# Minibinder design against an Enterobacterales SMI1/KNR4 family protein

Target sequence: MNETKFNLLSPISYPGEKESNDQEIDINGIFPKKYLKLLKKYTGGIFFENGAKYAIDTNIPNISLGYIDVIFLYGISDDDNGLAYRINMYSSNIPSEYYPLGESSGGDQVCINKKTGEIFFWWHEAQTDSESLYFLSSNIESFIDGLTPIEGSEEEPDNIIDKVDTSKTWLDF

Starting binder sequence: MPRRRLEPDESHPISPKFLYKILRVLFNRRRSIRFVRRLIRRHRNRRSSRRYLRELQQLLAVVRAE

Backbone model:
């Protein structure tokens, strides 16, 4: 994994809770040591100030820009953003050969095949398992090295985004 | 059997409450606005994210006012 290239994404983590000792899932047997080292540096998971996109050369439903994005890579702490939590959360949705490792916009997942280490995109709105998974990379190291910043590549106007309802449903606590 | 689809109100990993805490500590106002705007753009026109989008728009208004 290319650390200099990864740092161009401006990776950010909020310090997580303690690592869970009560995991039924062997992440050490699934993920390579270099990725585990990254997760130990960013225990609460990773999001990207400059965005992270991965170019695709196939049609994936609801993906019209020629890339998927990664908004969050799940961490190793005992909280809602941890791998153990997210693997359990999607256990009835994602085919059992795969674990989610991160979230793409809209709730779609980036996944690893537990036996091969191959990286797939999981489209959560698929009607069947056969329509849900799309190959991305041969391994997680190549996937991470394929991530590039989004900032500076967006051309959409912001005027629609700026129309905002200011009711205080969640900010008043 | 078809698998259960994710509901629109299922938890996203970067909740607006979580973002609010982080942005106040780590980012100035300009960086915060840019980040939240990108999340809004990435979720615009996603039916499964309508609640999340609304909350991000409210967060943007708060960040701009500060």
């Amino acid at each position: 994994m290319n650390e200099t290239k990864f740092n161009l994404l401006s990776p950010i983590s909020y310090p997580g809770e303690k690592e869970s000792n009560d995991q039924e899932i062997d992440i050490n047997g699934i993920f390579p040591k270099k990725y585990l080292k990254l997760l130990k540096k960013y225990t609460g998971g990773i999001f990207f100030e400059n965005g992270a996109k991965y170019a695709i050369d196939t049609n994936i439903p609801n993906i019209s820009l020629g890339y998927i994005d990664v908004i969050f890579l799940y961490g190793i702490s005992d909280d809602d953003n941890g791998l153990a939590y997210r693997i359990n959360m999607y256990s009835s949705n994602i085919p059992s050969e795969y674990y989610p490792l991160g979230e793409s916009s809209g709730g779609d997942q980036v996944c690893i095949n537990k036996k091969t280490g191959e990286i797939f995109f999981w489209w959560h709105e698929a009607q069947t398992d056969s329509e849900s998974l799309y190959f991305l990379s041969s391994n997680i190291e190549s996937f991470i090295d394929g991530l590039t910043p989004i900032e500076g590549s967006e051309e959409e106007p912001d005027n629609i985004i700026d129309k905002v309802d200011t009711s205080k449903t969640w900010l008043d606590f | 059997m078809p698998r259960r689809r994710l509901e629109p109100d299922e938890s996203h990993p970067i909740s607006p409450k979580f973002l609010y805490k982080i942005l106040r500590v780590l980012f100035n106002r300009r960086r915060s606005i840019r980040f939240v705007r990108r999340l809004i753009r990435r979720h615009r026109n996603r039916r499964s994210s309508r609640r999340y989008l609304r909350e991000l728009q409210q967060l943007l208004a708060v960040v701009r006012a500060e």

Every structure and binding outcome here is a computational prediction, and nothing has been measured.

## Trial 1: His12Arg

Binder His12, in the loop before helix 1, only grazes target Arg86 and Glu103. Arginine here is predicted to be tolerated, and the starting design remains the reference. The backbone of Arg12 hydrogen-bonds to target Arg86 and the residue lies against Met89, but these contacts bring no clear benefit.

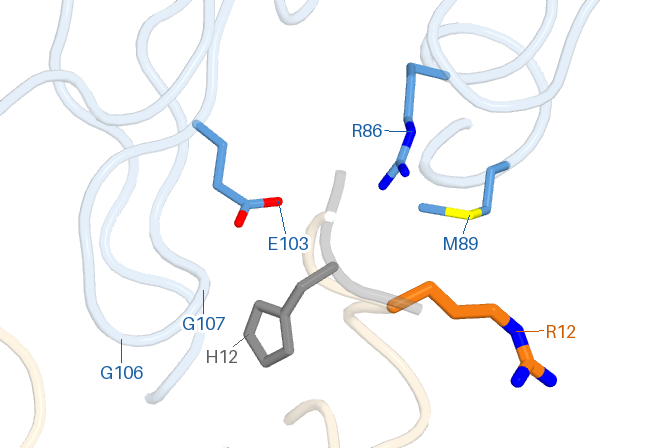
His12Arg near target Arg86, Met89 and Glu103, with the old side chain in gray, the new one in orange and target residues in blue. Each close-up shows one of several predicted models, with close polar atoms joined by dashes; the text counts only contacts that most of the models share.

## Trial 2: Gln58Glu

In binder helix 3, Gln58 hydrogen-bonds to the backbone of target Ser167. The glutamate variant comes out level in the prediction and is not kept. Glu58 has no lasting contact with the target, which suggests that the original bond contributes little.

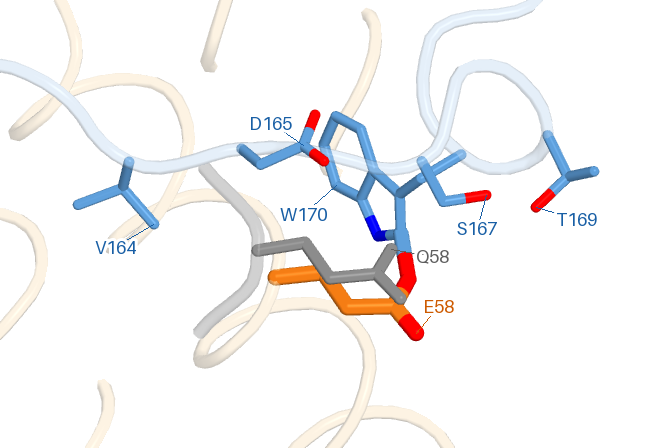
Gln58Glu beside target Val164, Ser167 and Trp170.

## Trial 3: Arg31Lys

Arg31, in binder helix 2, forms a salt bridge with target Glu49. Lysine is predicted to be severely damaging, so arginine stays. Lys31 still makes the bridge, while binder Phe18 loses touch with target Tyr14 and binder Leu26 meets target Ile12. Arginine's broad guanidinium group may hold the glutamate in a better geometry, but the contacts do not explain so large a drop.

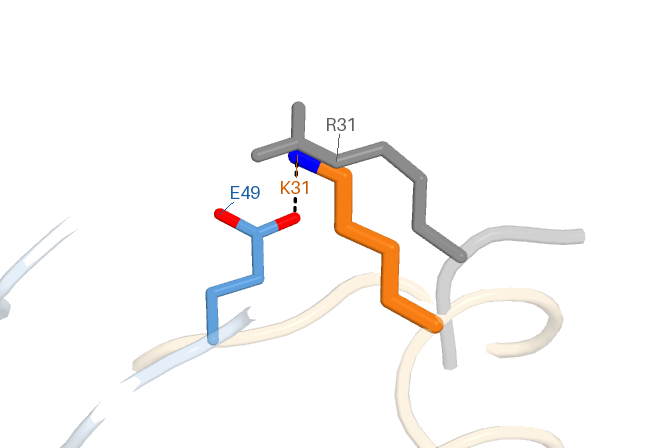
Arg31Lys with target Glu49.

## Trial 4: Arg42Gln

Arg42, in binder helix 2, lies against target Tyr67 and Asp69, hydrogen-bonding to the first and forming a salt bridge with the second. Glutamine comes out ahead in the prediction, and this design becomes the reference.

Gln42 hydrogen-bonds to target Asp69 and rests on Ile150. Nearby, binder His43 gains contact with target Ile71, and binder Arg46 gains a hydrogen bond to target Ser105. A shorter, neutral side chain probably suits this partly hydrophobic site, keeping a polar link to the aspartate while letting its neighbors settle.

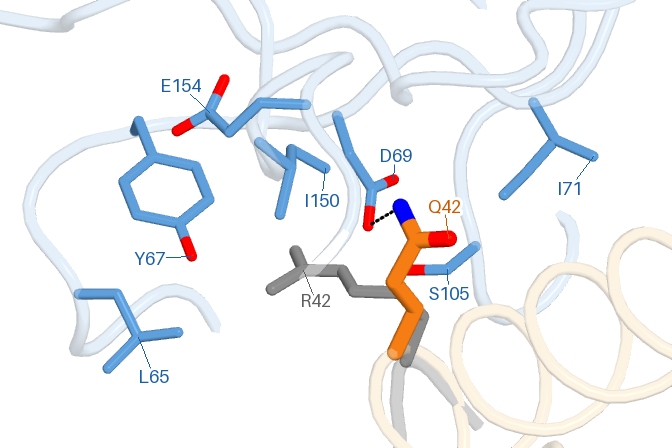
Arg42Gln among target Tyr67, Asp69, Ile71 and Ile150.

## Trial 5: Gln42Glu

Binder Gln42, which bonds to target Asp69 and touches Ile150, is exchanged for its acidic counterpart. The result is inferior by the score, and glutamine is retained. Glu42 hydrogen-bonds to target Tyr67 but puts a negative charge next to Asp69, and the contacts just gained by binder His43 and Arg46 disappear. With the shape almost unchanged, repulsion and the loss of the amide donor are the likely causes.

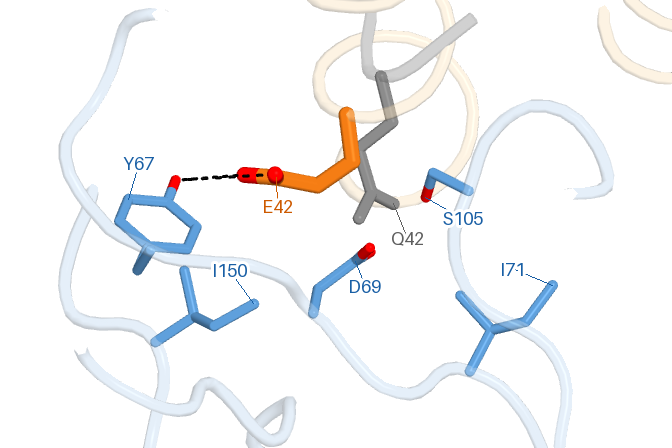
Gln42Glu near target Tyr67, Asp69 and Ile150.

## Trial 6: Ile14Met

Ile14, in the binder loop before helix 1, sits against target Phe47 and Phe72. Methionine is predicted to destabilize the complex and is dropped. The binder shifts, Met14 lies on target Met89 instead, and binder His12 loses its backbone bond to target Arg86. A compact, branched side chain may fit the aromatic patch better than a long, flexible one.

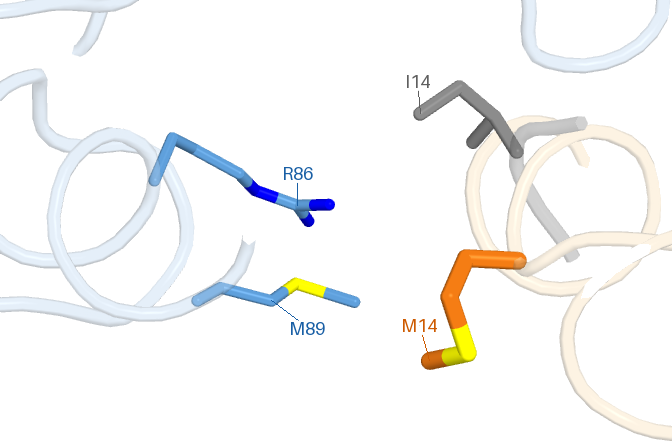
Ile14Met with target Arg86 and Met89, the old binder overlaid on the new pose.

## Trial 7: Arg44Pro

Arg44, near the end of binder helix 2, makes no consistent target contact in the reference. With proline, the design comes out far behind in the prediction and is discarded. Pro44 touches target Ser105 and Gly106, but the binder moves and its Gln42 no longer bonds to target Asp69. Proline lacks a backbone NH and restricts the chain, so it probably distorts the helix next to important interface residues.

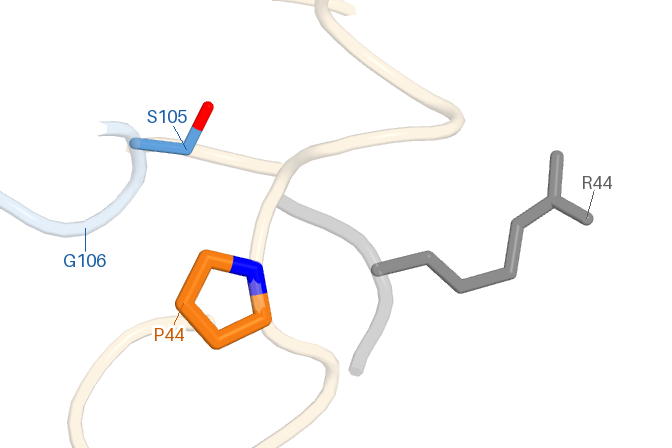
Arg44Pro by target Ser105 and Gly106, the old binder overlaid on the new pose.

## Trial 8: His12Val

In the current reference, binder His12 touches target Met89 and Tyr90, and its backbone bonds to Arg86. Valine is neither superior nor inferior by the score, so histidine stays. Val12 gives up the Tyr90 contact and keeps the others. A bond made by the main chain needs no particular side chain, which may explain the tolerance.

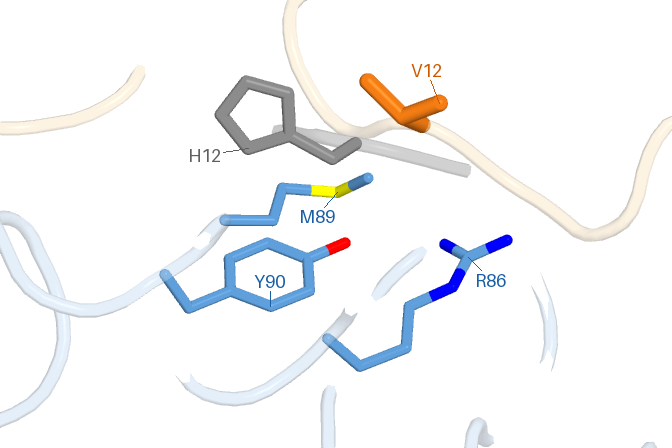
His12Val beside target Arg86, Met89 and Tyr90.

## Trial 9: Ser49Tyr

Ser49, in the binder loop between helices 2 and 3, just brushes target Gly106. Tyrosine is predicted to be damaging and is not adopted. Tyr49 lies on target Gly106 and Gly107, but binder Ser48 loses its hydrogen bond to the Gly106 backbone, and binder Gln42 leaves target Ile150. The ring seems to crowd a close approach between the loops.

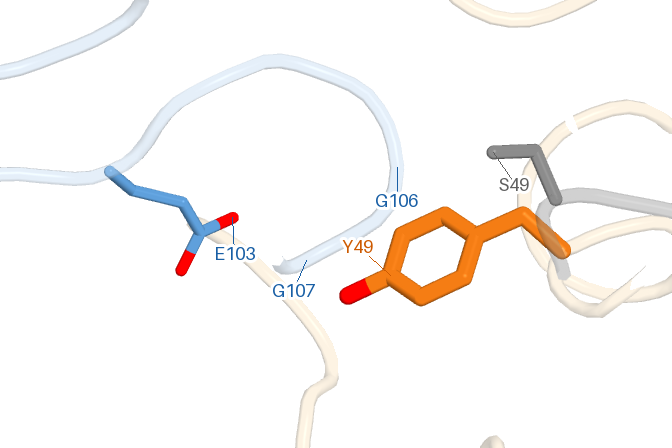
Ser49Tyr near target Glu103, Gly106 and Gly107.

## Trial 10: Ser48Tyr

Binder Ser48, in the same loop, hydrogen-bonds to the backbone of target Gly106. The tyrosine variant comes out behind in the prediction, leaving the reference unchanged. Tyr48 finds no steady partner. Although contacts appear elsewhere, binder Gln42 parts from target Asp69 and Ile150, and binder His43 from target Ile71. Serine's short reach probably helps hold this region in place, as a distant phenolic hydroxyl cannot.

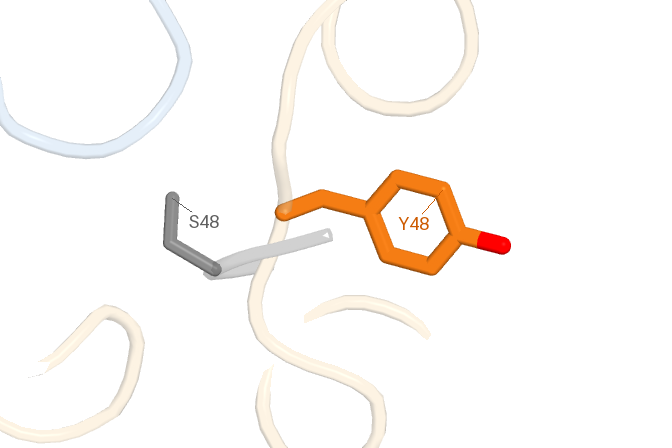
Ser48Tyr, with the old binder overlaid on the new pose and no target residue near enough to draw.

## Trial 11: Ile22Met

Ile22, in binder helix 1, nestles against target Tyr14 and Phe47. Methionine is predicted to stabilize the complex, and the new reference carries it along with Gln42.

Met22 touches the same rings. Binder Phe35 now reaches target Ile12, and target Asn81 contacts binder Ile14 instead of Phe18. The flexible, sulfur-containing chain may mold better to the aromatic surface, and methionine also suits a helix better than isoleucine does. The contacts alone do not settle the cause.

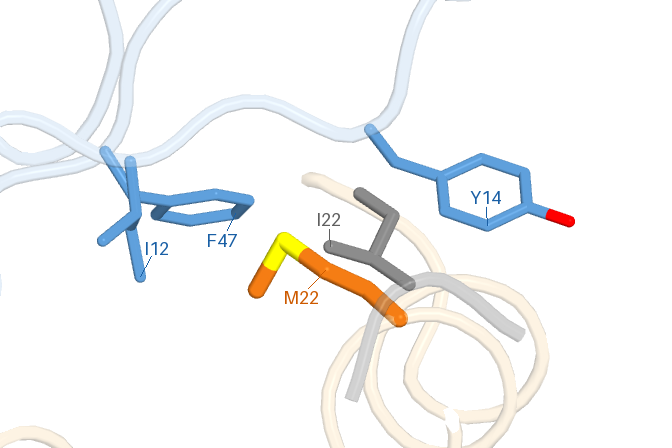
Ile22Met with target Ile12, Tyr14 and Phe47.

## Trial 12: Pro2Arg

Pro2, in the binder's N-terminal loop, has no regular contact with the target. Arginine is predicted to be tolerated but is not carried forward. Arg2 also finds no partner. Binder Arg5 and Ser11 let go of target Gln127 and Gly107, respectively, at no evident cost, so those contacts look dispensable.

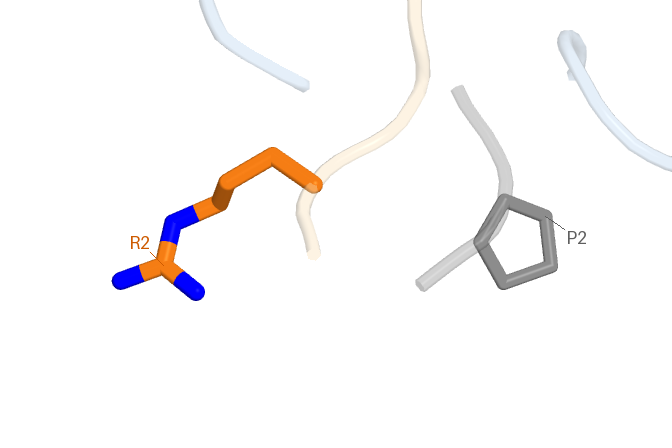
Pro2Arg, with the old binder overlaid on the new pose and no target residue within drawing range.

## Trial 13: Gln42Lys

Binder Gln42 now hydrogen-bonds to target Asp69, touches Ile71 and Ile150, and bonds through its backbone to Ser105. Lysine is far inferior by the score, and glutamine remains. The binder changes position, and Lys42 only skims target Tyr67, Asp69 and Ser105, with no salt bridge. Since arginine and glutamate also trail glutamine, this site appears to prefer a neutral hydrogen-bond donor to either charge.

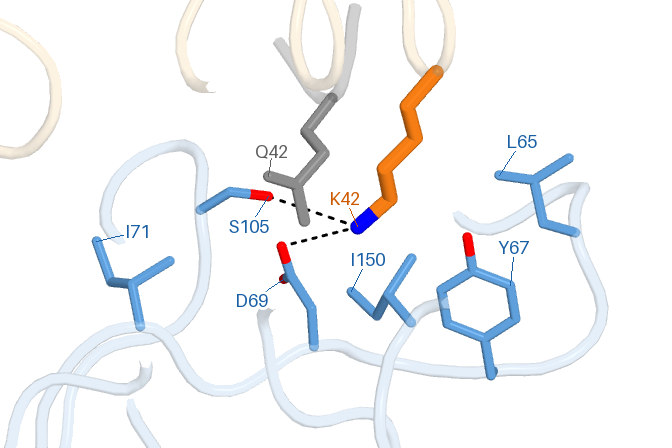
Gln42Lys among target Tyr67, Asp69, Ile71, Ser105 and Ile150.

## Trial 14: Ile14Val

Binder Ile14 rests on target Phe47, Phe72 and Asn81 in this reference. Valine comes out about even in the prediction, and isoleucine is kept. Val14 holds the same partners, although binder Phe18 slips off target Phe47. Taken with the methionine result, this suggests that a compact, beta-branched shape matters more here than the extra carbon.

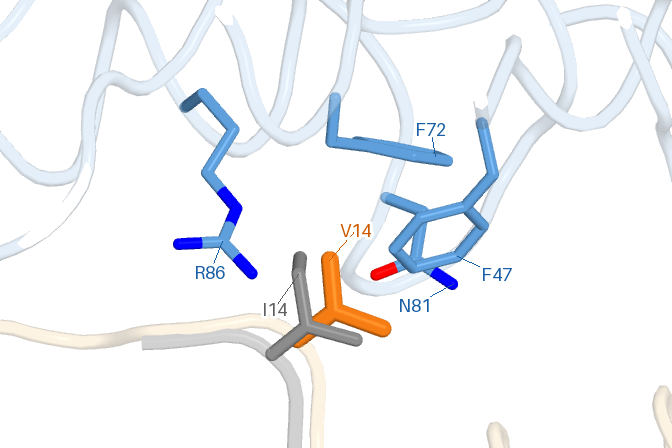
Ile14Val against target Phe47, Phe72 and Asn81.

## Trial 15: His12Glu

Binder His12 now makes backbone hydrogen bonds to target Arg86 and Tyr90 and touches Met89. Glutamate is predicted to be tolerated, with no change of reference. Glu12 keeps the Arg86 bond and the Met89 contact, and adds a hydrogen bond to target Tyr85 that may offset its closeness to the negative Asp80. Basic, hydrophobic and acidic replacements all fare alike, pointing again to the backbone.

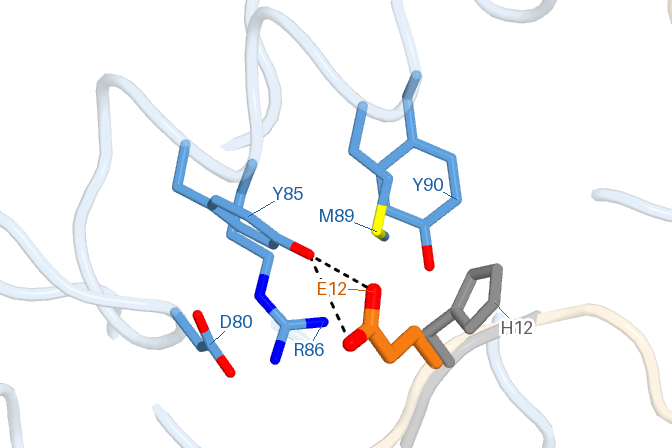
His12Glu near target Asp80, Tyr85, Arg86 and Met89.

## Trial 16: Arg41Tyr

Arg41, in binder helix 2, has no persistent partner on the target. Tyrosine is predicted neither to stabilize nor to destabilize the complex, and is not kept. Tyr41 leans on target Gly152, while binder Arg38 trades a bond to the backbone of target Phe48 for one to that of Ile150. The position probably lies at the rim, where a ring fits but buries little.

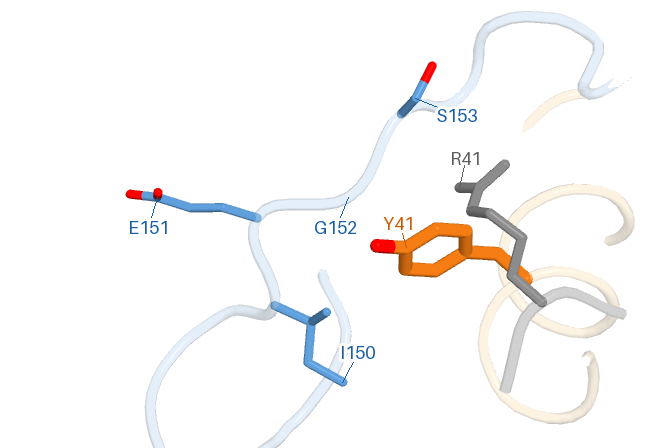
Arg41Tyr alongside target Ile150, Glu151, Gly152 and Ser153.

## Trial 17: Arg34Asp

Arg34, in binder helix 2, makes only glancing contact with target Glu49, Asn50, Glu151 and Ser153. The charge reversal comes out level in the prediction, so the reference stands. Asp34 has no steady target contact, and binder Arg38 loses its hold on target Phe48 and Gly51. The short aspartate probably stays far enough from the target's acidic groups to avoid much repulsion.

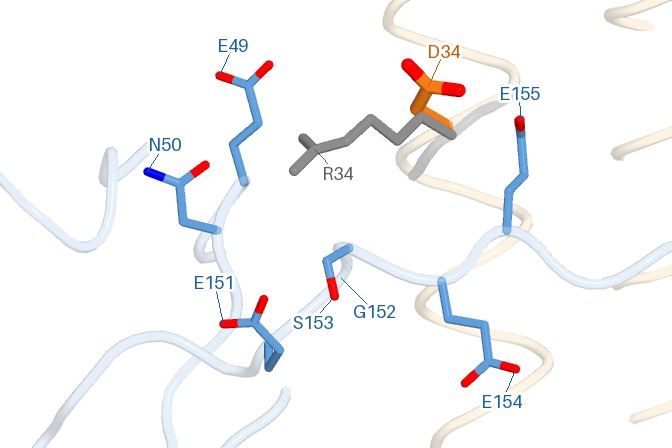
Arg34Asp near target Glu49, Asn50, Glu151 and Ser153.

## Final design

The best design overall carries Arg42Gln and Ile22Met. It comes out ahead of the starting design in the prediction, and its interface is modelled with confidence.

Final binder sequence: MPRRRLEPDESHPISPKFLYKMLRVLFNRRRSIRFVRRLIRQHRNRRSSRRYLRELQQLLAVVRAE

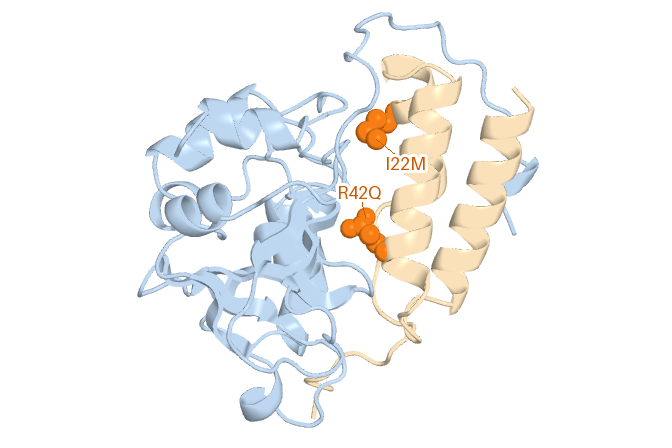
The whole final complex, with the target in pale blue, the binder in pale orange and the side chains that differ from the start as orange spheres.

## What the target wants from a binder

The predictions favor hydrophobic coverage of target Ile12, Tyr14, Phe47 and Phe72. Binder position 14 suits a branched isoleucine or valine, whereas position 22 does better with methionine than isoleucine. Binder Phe18, Leu19, Val25, Phe27 and Phe35 complete this surface, and binder Leu6 and Leu59 cover patches around target Trp122 and Trp170, though none of these was varied.

On the polar side, the predictions favor arginine at binder position 31, facing target Glu49, and neutral glutamine at 42, between target Asp69, Ile71 and Ile150. Small serines at binder 48 and 49 suit the target loop around Gly106. Binder position 12 accepts varied side chains, and positions 2, 34, 41 and 58 each tolerate the replacement tried.

The edits predicted to be most damaging are lysine at binder 31 or 42 and proline at 44. Glutamate at 42, methionine at 14 and tyrosine at 48 or 49 are also best avoided. Although the target offers many acidic side chains, the predictions appear to reward fit more than positive charge alone.